Antibody Fv variants against a Bacteroidales RNA-binding protein

Target, an RNA-binding protein from Bacteroidales: MRRKNTEQIGDIIMQFLRSEGLETPLNQYRLIEAWKDVLGQDIGKYTGEMFIKNQTLHVQIKSSVLKQDLMMSRSNIIKRLNEYVKANVITEIIFH

Starting Fv, numbered sequentially along each chain: VH: DVQLQQSGAELVRPGASVKLSCKASGYNFAKHYLHWVKQTPVHGLEWIGAIYPNVDLNAYSQKFKGKATKTADKSSSTAYMELRSLTSEDSAVYYCTIETENTHSLEYWGQGTLVTVSS VL: DIVMTQSPKSMSMSVGERVTLSCKASENVKKWLSWYQQKPEQSPKLLIYGISNRLTGVPDRFTGSGSATDFTLTLSSVQAEDLADYYCGQDSDVPFTFGAGTKLELK

Backbone model:
Amino acid sequence: MRRKNTEQIGDIIMQFLRSEGLETPLNQYRLIEAWKDVLGQDIGKYTGEMFIKNQTLHVQIKSSVLKQDLMMSRSNIIKRLNEYVKANVITEIIFH
Amino acid sequence: DVQLQQSGAELVRPGASVKLSCKASGYNFAKHYLHWVKQTPVHGLEWIGAIYPNVDLNAYSQKFKGKATKTADKSSSTAYMELRSLTSEDSAVYYCTIETENTHSLEYWGQGTLVTVSS
Amino acid sequence: DIVMTQSPKSMSMSVGERVTLSCKASENVKKWLSWYQQKPEQSPKLLIYGISNRLTGVPDRFTGSGSATDFTLTLSSVQAEDLADYYCGQDSDVPFTFGAGTKLELK
């Protein structure tokens, strides 16, 4: 009961920080690290700017061909990213 | 020791399909890009596509969409490529190869599989 | 797609000669340029990655250089075992693309 309430409060605080755009540098480091772990280190060649806003991961992909293929894998990527961070941080991905 | 062991040579008829395999060992199969490359005397090396099993990412060169279908079996560390509707232009040596984080390049190559389509 | 153009198509050399192979990309490939050697009846073998880094075990007579779109592979003193086809390849963009190759023949 008490642990469940603490986790839910933590989730609410994280959602507020994301909606205000006040993510810490540590969260950005973890996002980049998670992206490379989930997609492999070589994905970095093709990855530009990344950020989270409103539970949506925004990521620039420098290859139009790769972008199409990544779109087909969105649900698996979301699943693996949330597993890596051990929280349901992301519900959607937008590739630019 | 990274090793990529490919299936044996294939002699097939036009219009048929063939499924090639590439058994990997010595690395984390799910977390490396495994690539397929076609080689002919006339066109040299042509990239077909890559598969990344961790998220079932499947990238194809536009030229090979509809011709090639790549799959991976994580439990056996084996990648597969099926070529459909074979023609004489599909006669080639097909390689599997992996990118590594040490080189960010196609560092380890299988021995190749010769596919001959009898015209 | 990024087009990789190699020259010459082939060359015949004597042992001990200096050889320079050219690779030109249709777009800036940054550092994502590799060189591969393929001996007869064998798979391609990575020689040089990131323009100029020799893979472990590659003799120091092989030198990669260049930047952006213009790249060279230099053999300072060709040996008999260097008889092979040489390919450049880029992985700056998908699809990965290769040059048509340069055949190095002795004599």
């Amino acid at each position: 009961m008490r642990r469940k309430n603490t986790e839910q409060i933590g989730d609410i605080i994280m959602q507020f920080l994301r909606s205000e755009g006040l993510e810490t540098p540590l969260n950005q480091y973890r996002l980049i690290e998670a992206w490379k772990d989930v997609l492999g280190q070589d994905i970095g060649k093709y990855t530009g700017e990344m950020f989270i806003k409103n539970q949506t991961l925004h990521v620039q992909i420098k290859s139009s061909v790769l972008k199409q293929d990544l779109m087909m894998s969105r649900s698996n990527i979301i699943k693996r990213l949330n597993e890596y961070v051990k929280a349901n941080v992301i519900t959607e991905i937008i590739f630019h | 020791d990274v090793q990529l062991q490919q299936s044996g040579a294939e002699l097939v008829r036009p219009g048929a399909s063939v499924k090639l395999s590439c058994k990997a060992s010595g690395y984390n199969f799910a977390k490396h890009y495994l690539h397929w490359v076609k080689q002919t005397p006339v066109h040299g090396l042509e990239w077909i596509g890559a598969i990344y099993p961790n998220v079932d990412l499947n990238a194809y060169s536009q030229k090979f969409k509809g011709k090639a279908t790549k799959t991976a079996d994580k439990s056996s560390s084996t990648a597969y490529m099926e070529l459909r509707s074979l023609t004489s232009e599909d006669s080639a040596v097909y390689y599997c190869t992996i990118e590594t984080e040490n080189t960010h390049s196609l560092e380890y190559w299988g021995q190749g599989t010769l596919v001959t389509v009898s015209s | 797609d990024i087009v990789m153009t190699q020259s010459p198509k082939s060359m015949s050399m004597s042992v001990g000669e200096r050889v320079t192979l050219s690779c030109k990309a249709s777009e800036n490939v940054k550092k994502w340029l590799s060189w591969y050697q393929q001996k007869p009846e064998q798979s391609p073998k990575l020689l040089i990655y990131g323009i100029s880094n020799r893979l472990t075990g590659v003799p120091d007579r092989f030198t990669g250089s260049g930047s952006a779109t213009d790249f060279t592979l230099t053999l300072s003193s060709v040996q008999a075992e260097d008889l092979a086809d040489y390919y450049c390849g880029q992985d700056s963009d998908v699809p990965f693309t290769f040059g048509a190759g340069t055949k190095l023949e002795l004599k």

All structures and binding effects described here were predicted by computation, not measured in a laboratory.

1. The first variant combined VH V55→S (CDR-H2) and A59→P (CDR-H2) with VL P95→L and F96→L (CDR-L3). The parent sequence, initially the starting Fv, had no reliable docking position, so the original residues had no assignable contacts. The verdict was reduced predicted binding. The variant's placement was also uncertain, and the prolines added and removed may have disturbed loop shape.

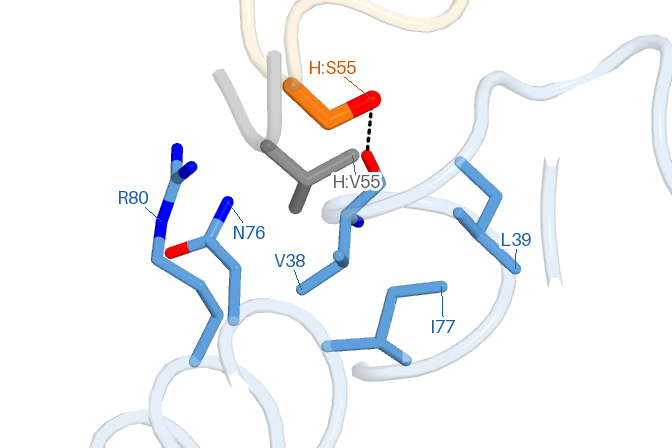
VH V55→S near target V38, L39 and R80, with the old side chain gray, the new one orange and target residues blue. Here and below, any dashes link polar atoms that lie close in one sampled model; the text goes by what most predictions agree on, which may be fewer bonds.

2. VH D56→E lengthened an acid in CDR-H2, and VL W32→E replaced an aromatic ring in CDR-L1 with another acid. Neither original residue had a known partner. Against the target, this variant was predicted to perform worse than the parent sequence. No dependable interface emerged to explain why.

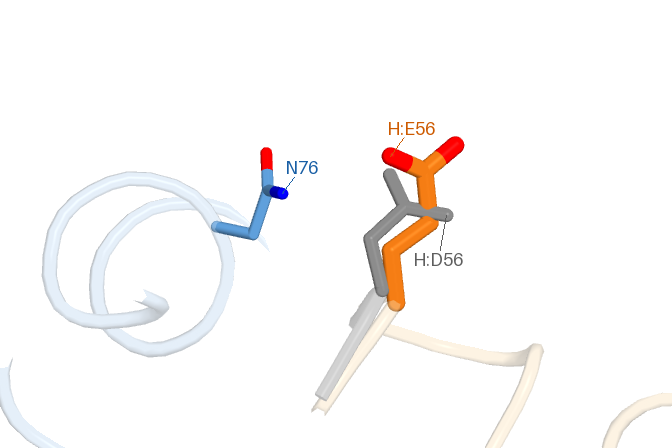
VH D56→E beside target N76.

3. VH Y52→F and V55→N (CDR-H2), VH H104→T (CDR-H3) and VL F96→L altered residues with no established contacts. Together they appeared detrimental to predicted binding. The binding mode stayed unresolved, and the loss could not be traced to any one mutation.

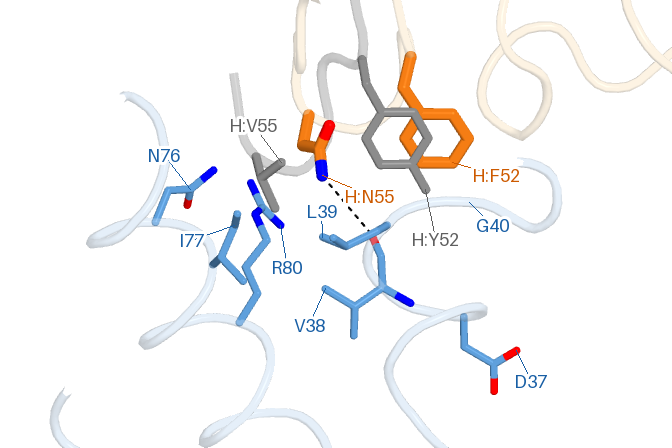
VH V55→N and Y52→F near target V38, L39, G40 and R80.

4. VH D56→E, L57→E and A59→N made CDR-H2 more polar, while VL D93→Y put a ring in CDR-L3. What the old side chains touched was unknown. Relative to the parent sequence, predicted affinity was lowered. No credible contacts formed, though giving up leucine's nonpolar surface may have contributed.

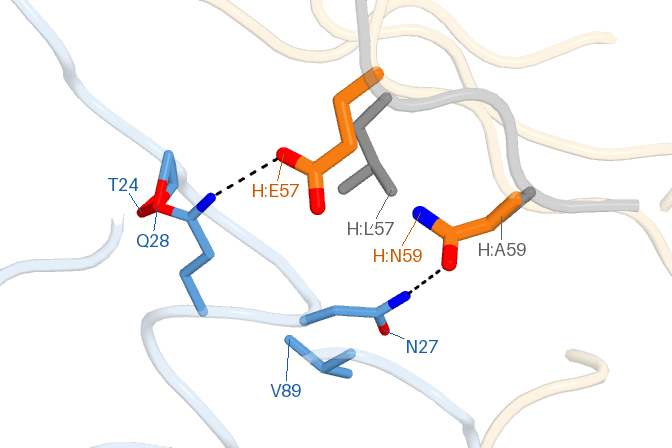
VH L57→E and A59→N near target T24, N27, Q28 and V89, with the old binder overlaid on the new pose.

5. VH Y33→K (CDR-H1) exchanged a ring for a flexible cation, and VL W32→F made another ring smaller. Neither aromatic had a defined partner. The verdict on the pair was weaker modelled binding. The variant did not dock convincingly; one possible cost was the loss of aromatic surface for packing.

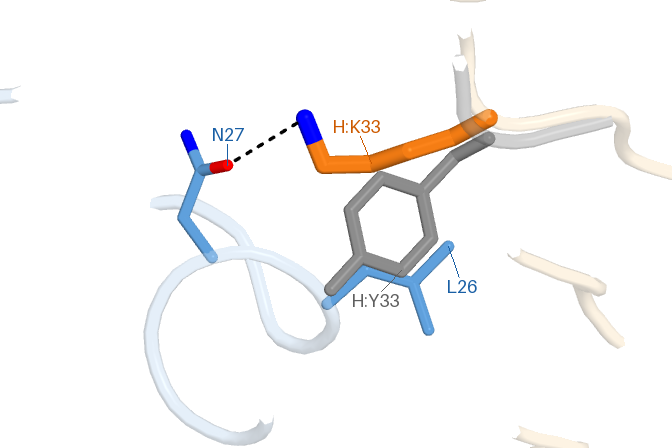
VH Y33→K near target L26 and N27, with the old binder overlaid on the new pose.

6. VH Y52→V and N58→S shortened side chains in CDR-H2, alongside VL W32→Y and D91→T (CDR-L3). The original contacts were undetermined. In the model, this variant performed worse than the parent sequence. Its orientation remained doubtful, and the mutations could not be judged separately.

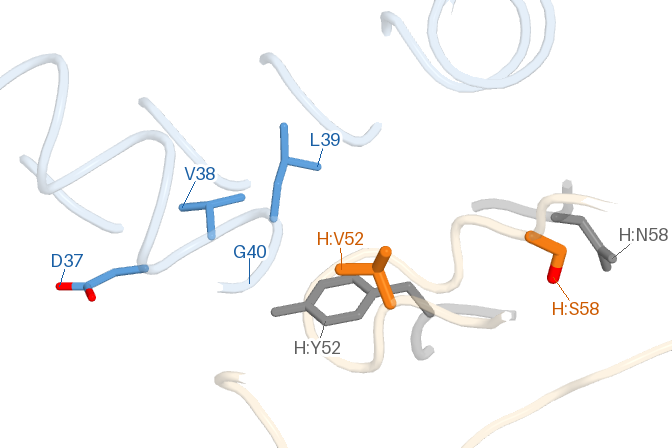
VH Y52→V and N58→S near target D37, V38, L39 and G40.

7. VH Y52→S swapped a ring for a small polar group, and VL D93→E extended an acid by one carbon. Neither old residue could be placed on the target. The pair appeared harmful to computed binding, with no trustworthy contacts to account for it.

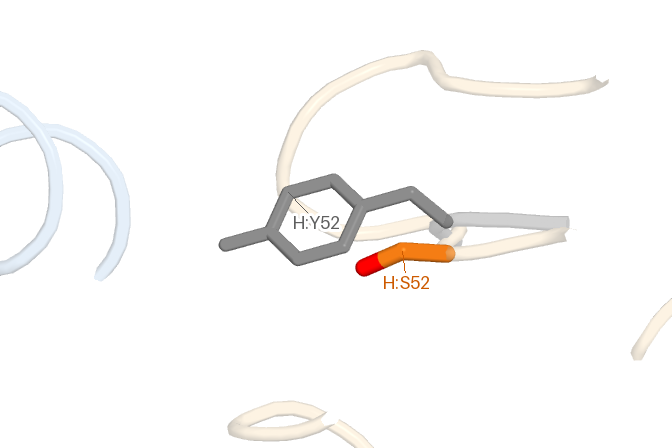
VH Y52→S, with the old binder overlaid on the new pose and no target residue close enough to draw.

8. VH Y52→F, D56→Y and L57→Q were joined by VL V94→T (CDR-L3), all at positions without identified partners. Expected affinity fell relative to the parent sequence. The complex was again ill-defined. Making the leucine and valine polar might have outweighed the added ring.

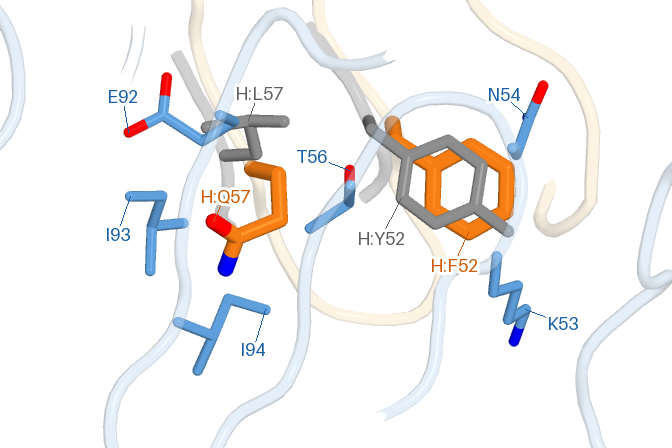
VH L57→Q and Y52→F near target K53, N54, E92 and I94, with the old binder overlaid on the new pose.

9. VH Y33→W enlarged the CDR-H1 aromatic and was paired with VL D93→E. The old residues' contacts were unresolved. The verdict was a drop in predicted binding. No reliable arrangement resulted, and either mutation could have been responsible.

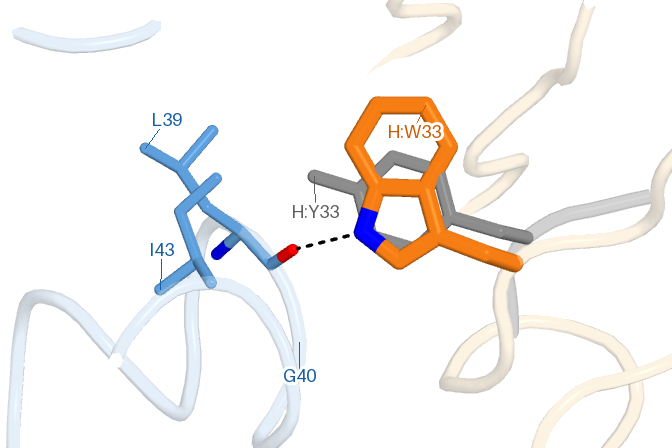
VH Y33→W near target L39, G40 and I43.

10. VH D56→Q removed a negative charge, and VL F96→M replaced a ring with a flexible nonpolar chain. Neither position had an assigned contact. Against the target, the variant was computed to fare worse than the parent sequence. Its position was too uncertain to suggest a cause.

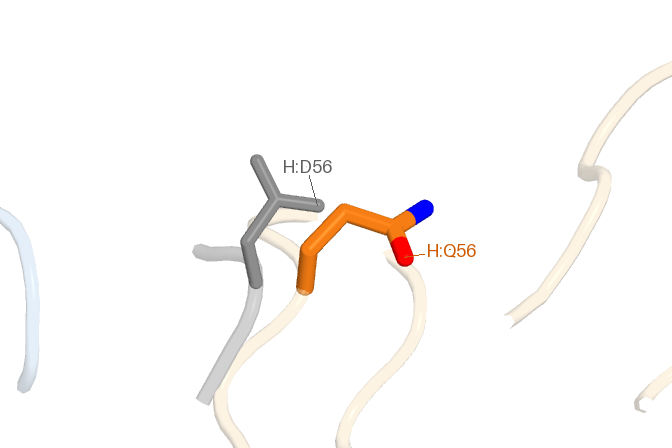
VH D56→Q, with the old binder overlaid on the new pose and no target residue within drawing range.

11. VH Y52→T, V55→D and N58→D made CDR-H2 more acidic, while VL D93→S removed an acid from CDR-L3. The original residues had no known contacts. The set appeared unfavorable for predicted binding. No settled interface formed, although clustering aspartates around VH D56 could have made that loop costly to bury.

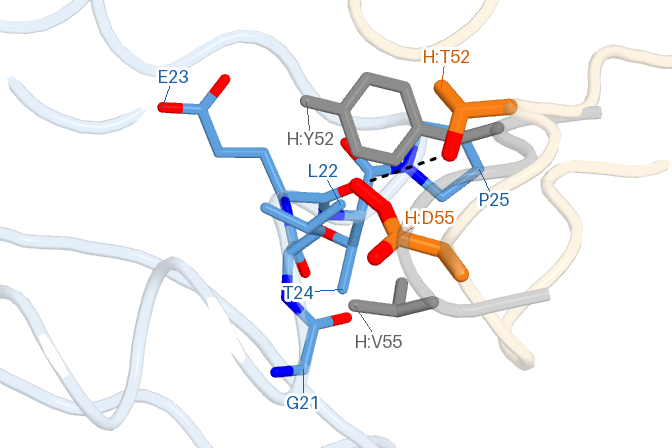
VH V55→D and Y52→T near target L22, E23, T24 and P25, with the old binder overlaid on the new pose.

12. VH T100→S (CDR-H3) removed a methyl group, and VL D93→N neutralized a charge. The partners of both were undefined. Compared with the parent sequence, modelled affinity was lowered. The docking remained unreliable and offered no explanation.

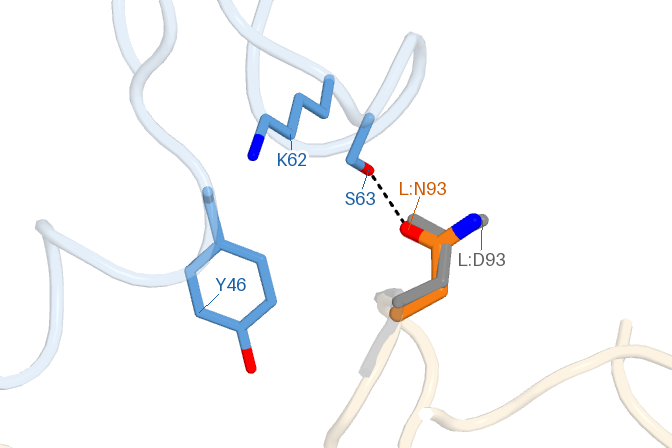
VL D93→N near target Y46, K62 and S63.

13. VH Y33→W and Y52→V enlarged one aromatic and replaced the other with a short branched side chain. Neither tyrosine had assignable contacts. The verdict was greatly improved predicted binding, and this variant became the parent sequence. The Fv now took a well-defined position. VH W33 packed against target D42, I43, Y46 and L66, hydrogen-bonding to the backbone of target L39 through its side chain and to target D42 through its own backbone. VH V52 rested on target L39. The indole probably suited this largely nonpolar patch by offering a broad face and a hydrogen-bond donor, while valine may have left it room. Each mutation had appeared in a weaker variant with other changes (9 and 6), so the gain could be credited only to the pair.

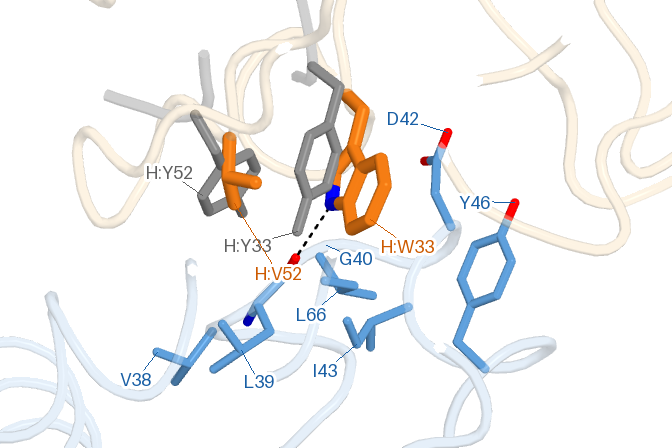
VH Y33→W and Y52→V among target L39, D42, I43, Y46 and L66.

14. VH H32→Y (CDR-H1) was combined with VL W32→Y, D91→T and V94→I. In the parent sequence, VH H32 grazed target D42, VL W32 lay against target K45, and VL V94 contacted target V65. VL D91 formed a salt bridge with target K45 and a backbone hydrogen bond to target Y46. This variant was predicted to perform better than the parent sequence and replaced it, with all its mutations carried forward. Both new tyrosines kept their predecessors' contacts. VL T91 gave up the salt bridge and made its backbone hydrogen bond to target K45 instead, while VL I94 reached target L66 as well as V65. A backbone hydrogen bond from VH H104 to target K45 was lost, as was the packing of VL D93 on target S63. Isoleucine's wider nonpolar coverage may have helped offset these losses, but no mutation was tested alone.

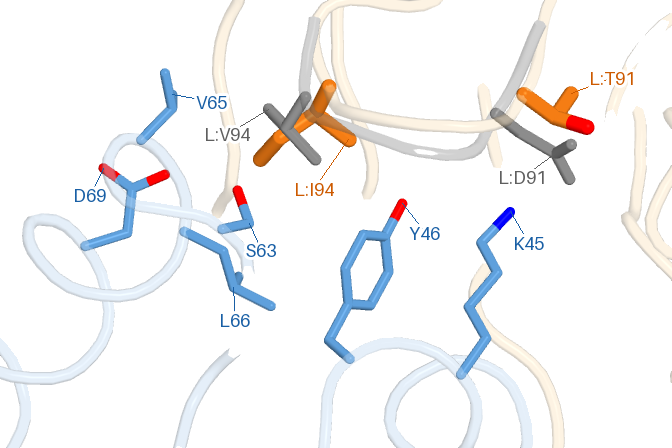
VL V94→I and D91→T near target K45, Y46, V65 and L66.

15. VH L57→K and VL Y32→R introduced positive charges. VH L57 had packed against target L70 and S73, and VL Y32 against target K45. Relative to the parent sequence, predicted affinity was sharply lowered. The well-defined binding mode disappeared, leaving no new contacts to assign. Lysine probably suited target L70 poorly, and arginine may have repelled target K45, though the two effects could not be separated.

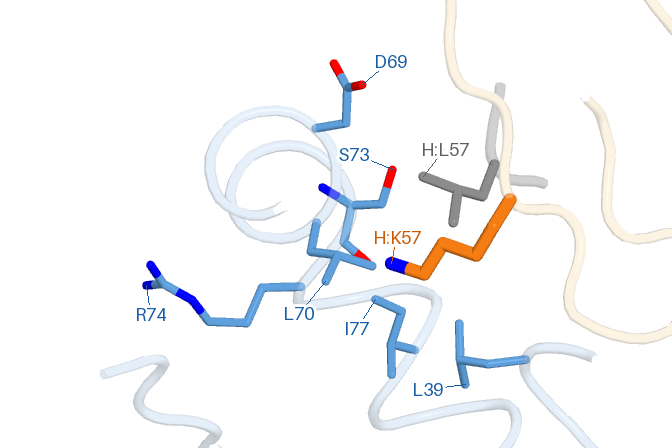
VH L57→K near target D69, L70, S73 and R74, with the variant overlaid on the parent's pose.

Variant 14 was the best overall, with far stronger predicted binding than the starting Fv. It carried VH H32→Y, Y33→W and Y52→V, and VL W32→Y, D91→T and V94→I.

Final sequence: VH: DVQLQQSGAELVRPGASVKLSCKASGYNFAKYWLHWVKQTPVHGLEWIGAIVPNVDLNAYSQKFKGKATKTADKSSSTAYMELRSLTSEDSAVYYCTIETENTHSLEYWGQGTLVTVSS VL: DIVMTQSPKSMSMSVGERVTLSCKASENVKKYLSWYQQKPEQSPKLLIYGISNRLTGVPDRFTGSGSATDFTLTLSSVQAEDLADYYCGQTSDIPFTFGAGTKLELK

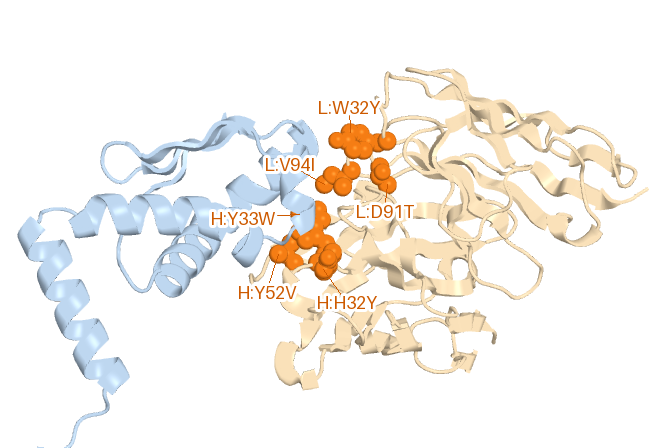
The final complex, with the target pale blue, the binder pale orange and side chains differing from the start as orange spheres.

The predictions favored nonpolar coverage of the target's helical surface, centered on tryptophan at VH 33 against target I43, Y46 and L66, together with compact valine at VH 52 on target L39. Aliphatic side chains extended that coverage: VH V55 on target V38, L39 and R80, VH L57 on target L70 and S73, and VL I94 on target V65 and L66.

Polar contacts completed the modelled interface. VH H35 hydrogen-bonded to target D42, VH N54 to the backbone of target D37, and VL D93 to target S63, while VH K31 and target Q41 bonded backbone to backbone. Target K45 was held by an aromatic at VL 32, the backbone of VL T91 and a salt bridge from VH E99, although that acid also sat near the like-charged target D42.

The predictions argued against making both VH 57 and VL 32 basic. They gave no support to polar replacements at VH 55, VH 57 or VL 94, but those were tried only in combinations, mostly before the Fv had a defined position. What they favored was keeping VH W33 and V52 together, preserving the surrounding aliphatic contacts, and meeting target K45 with aromatic and acidic side chains.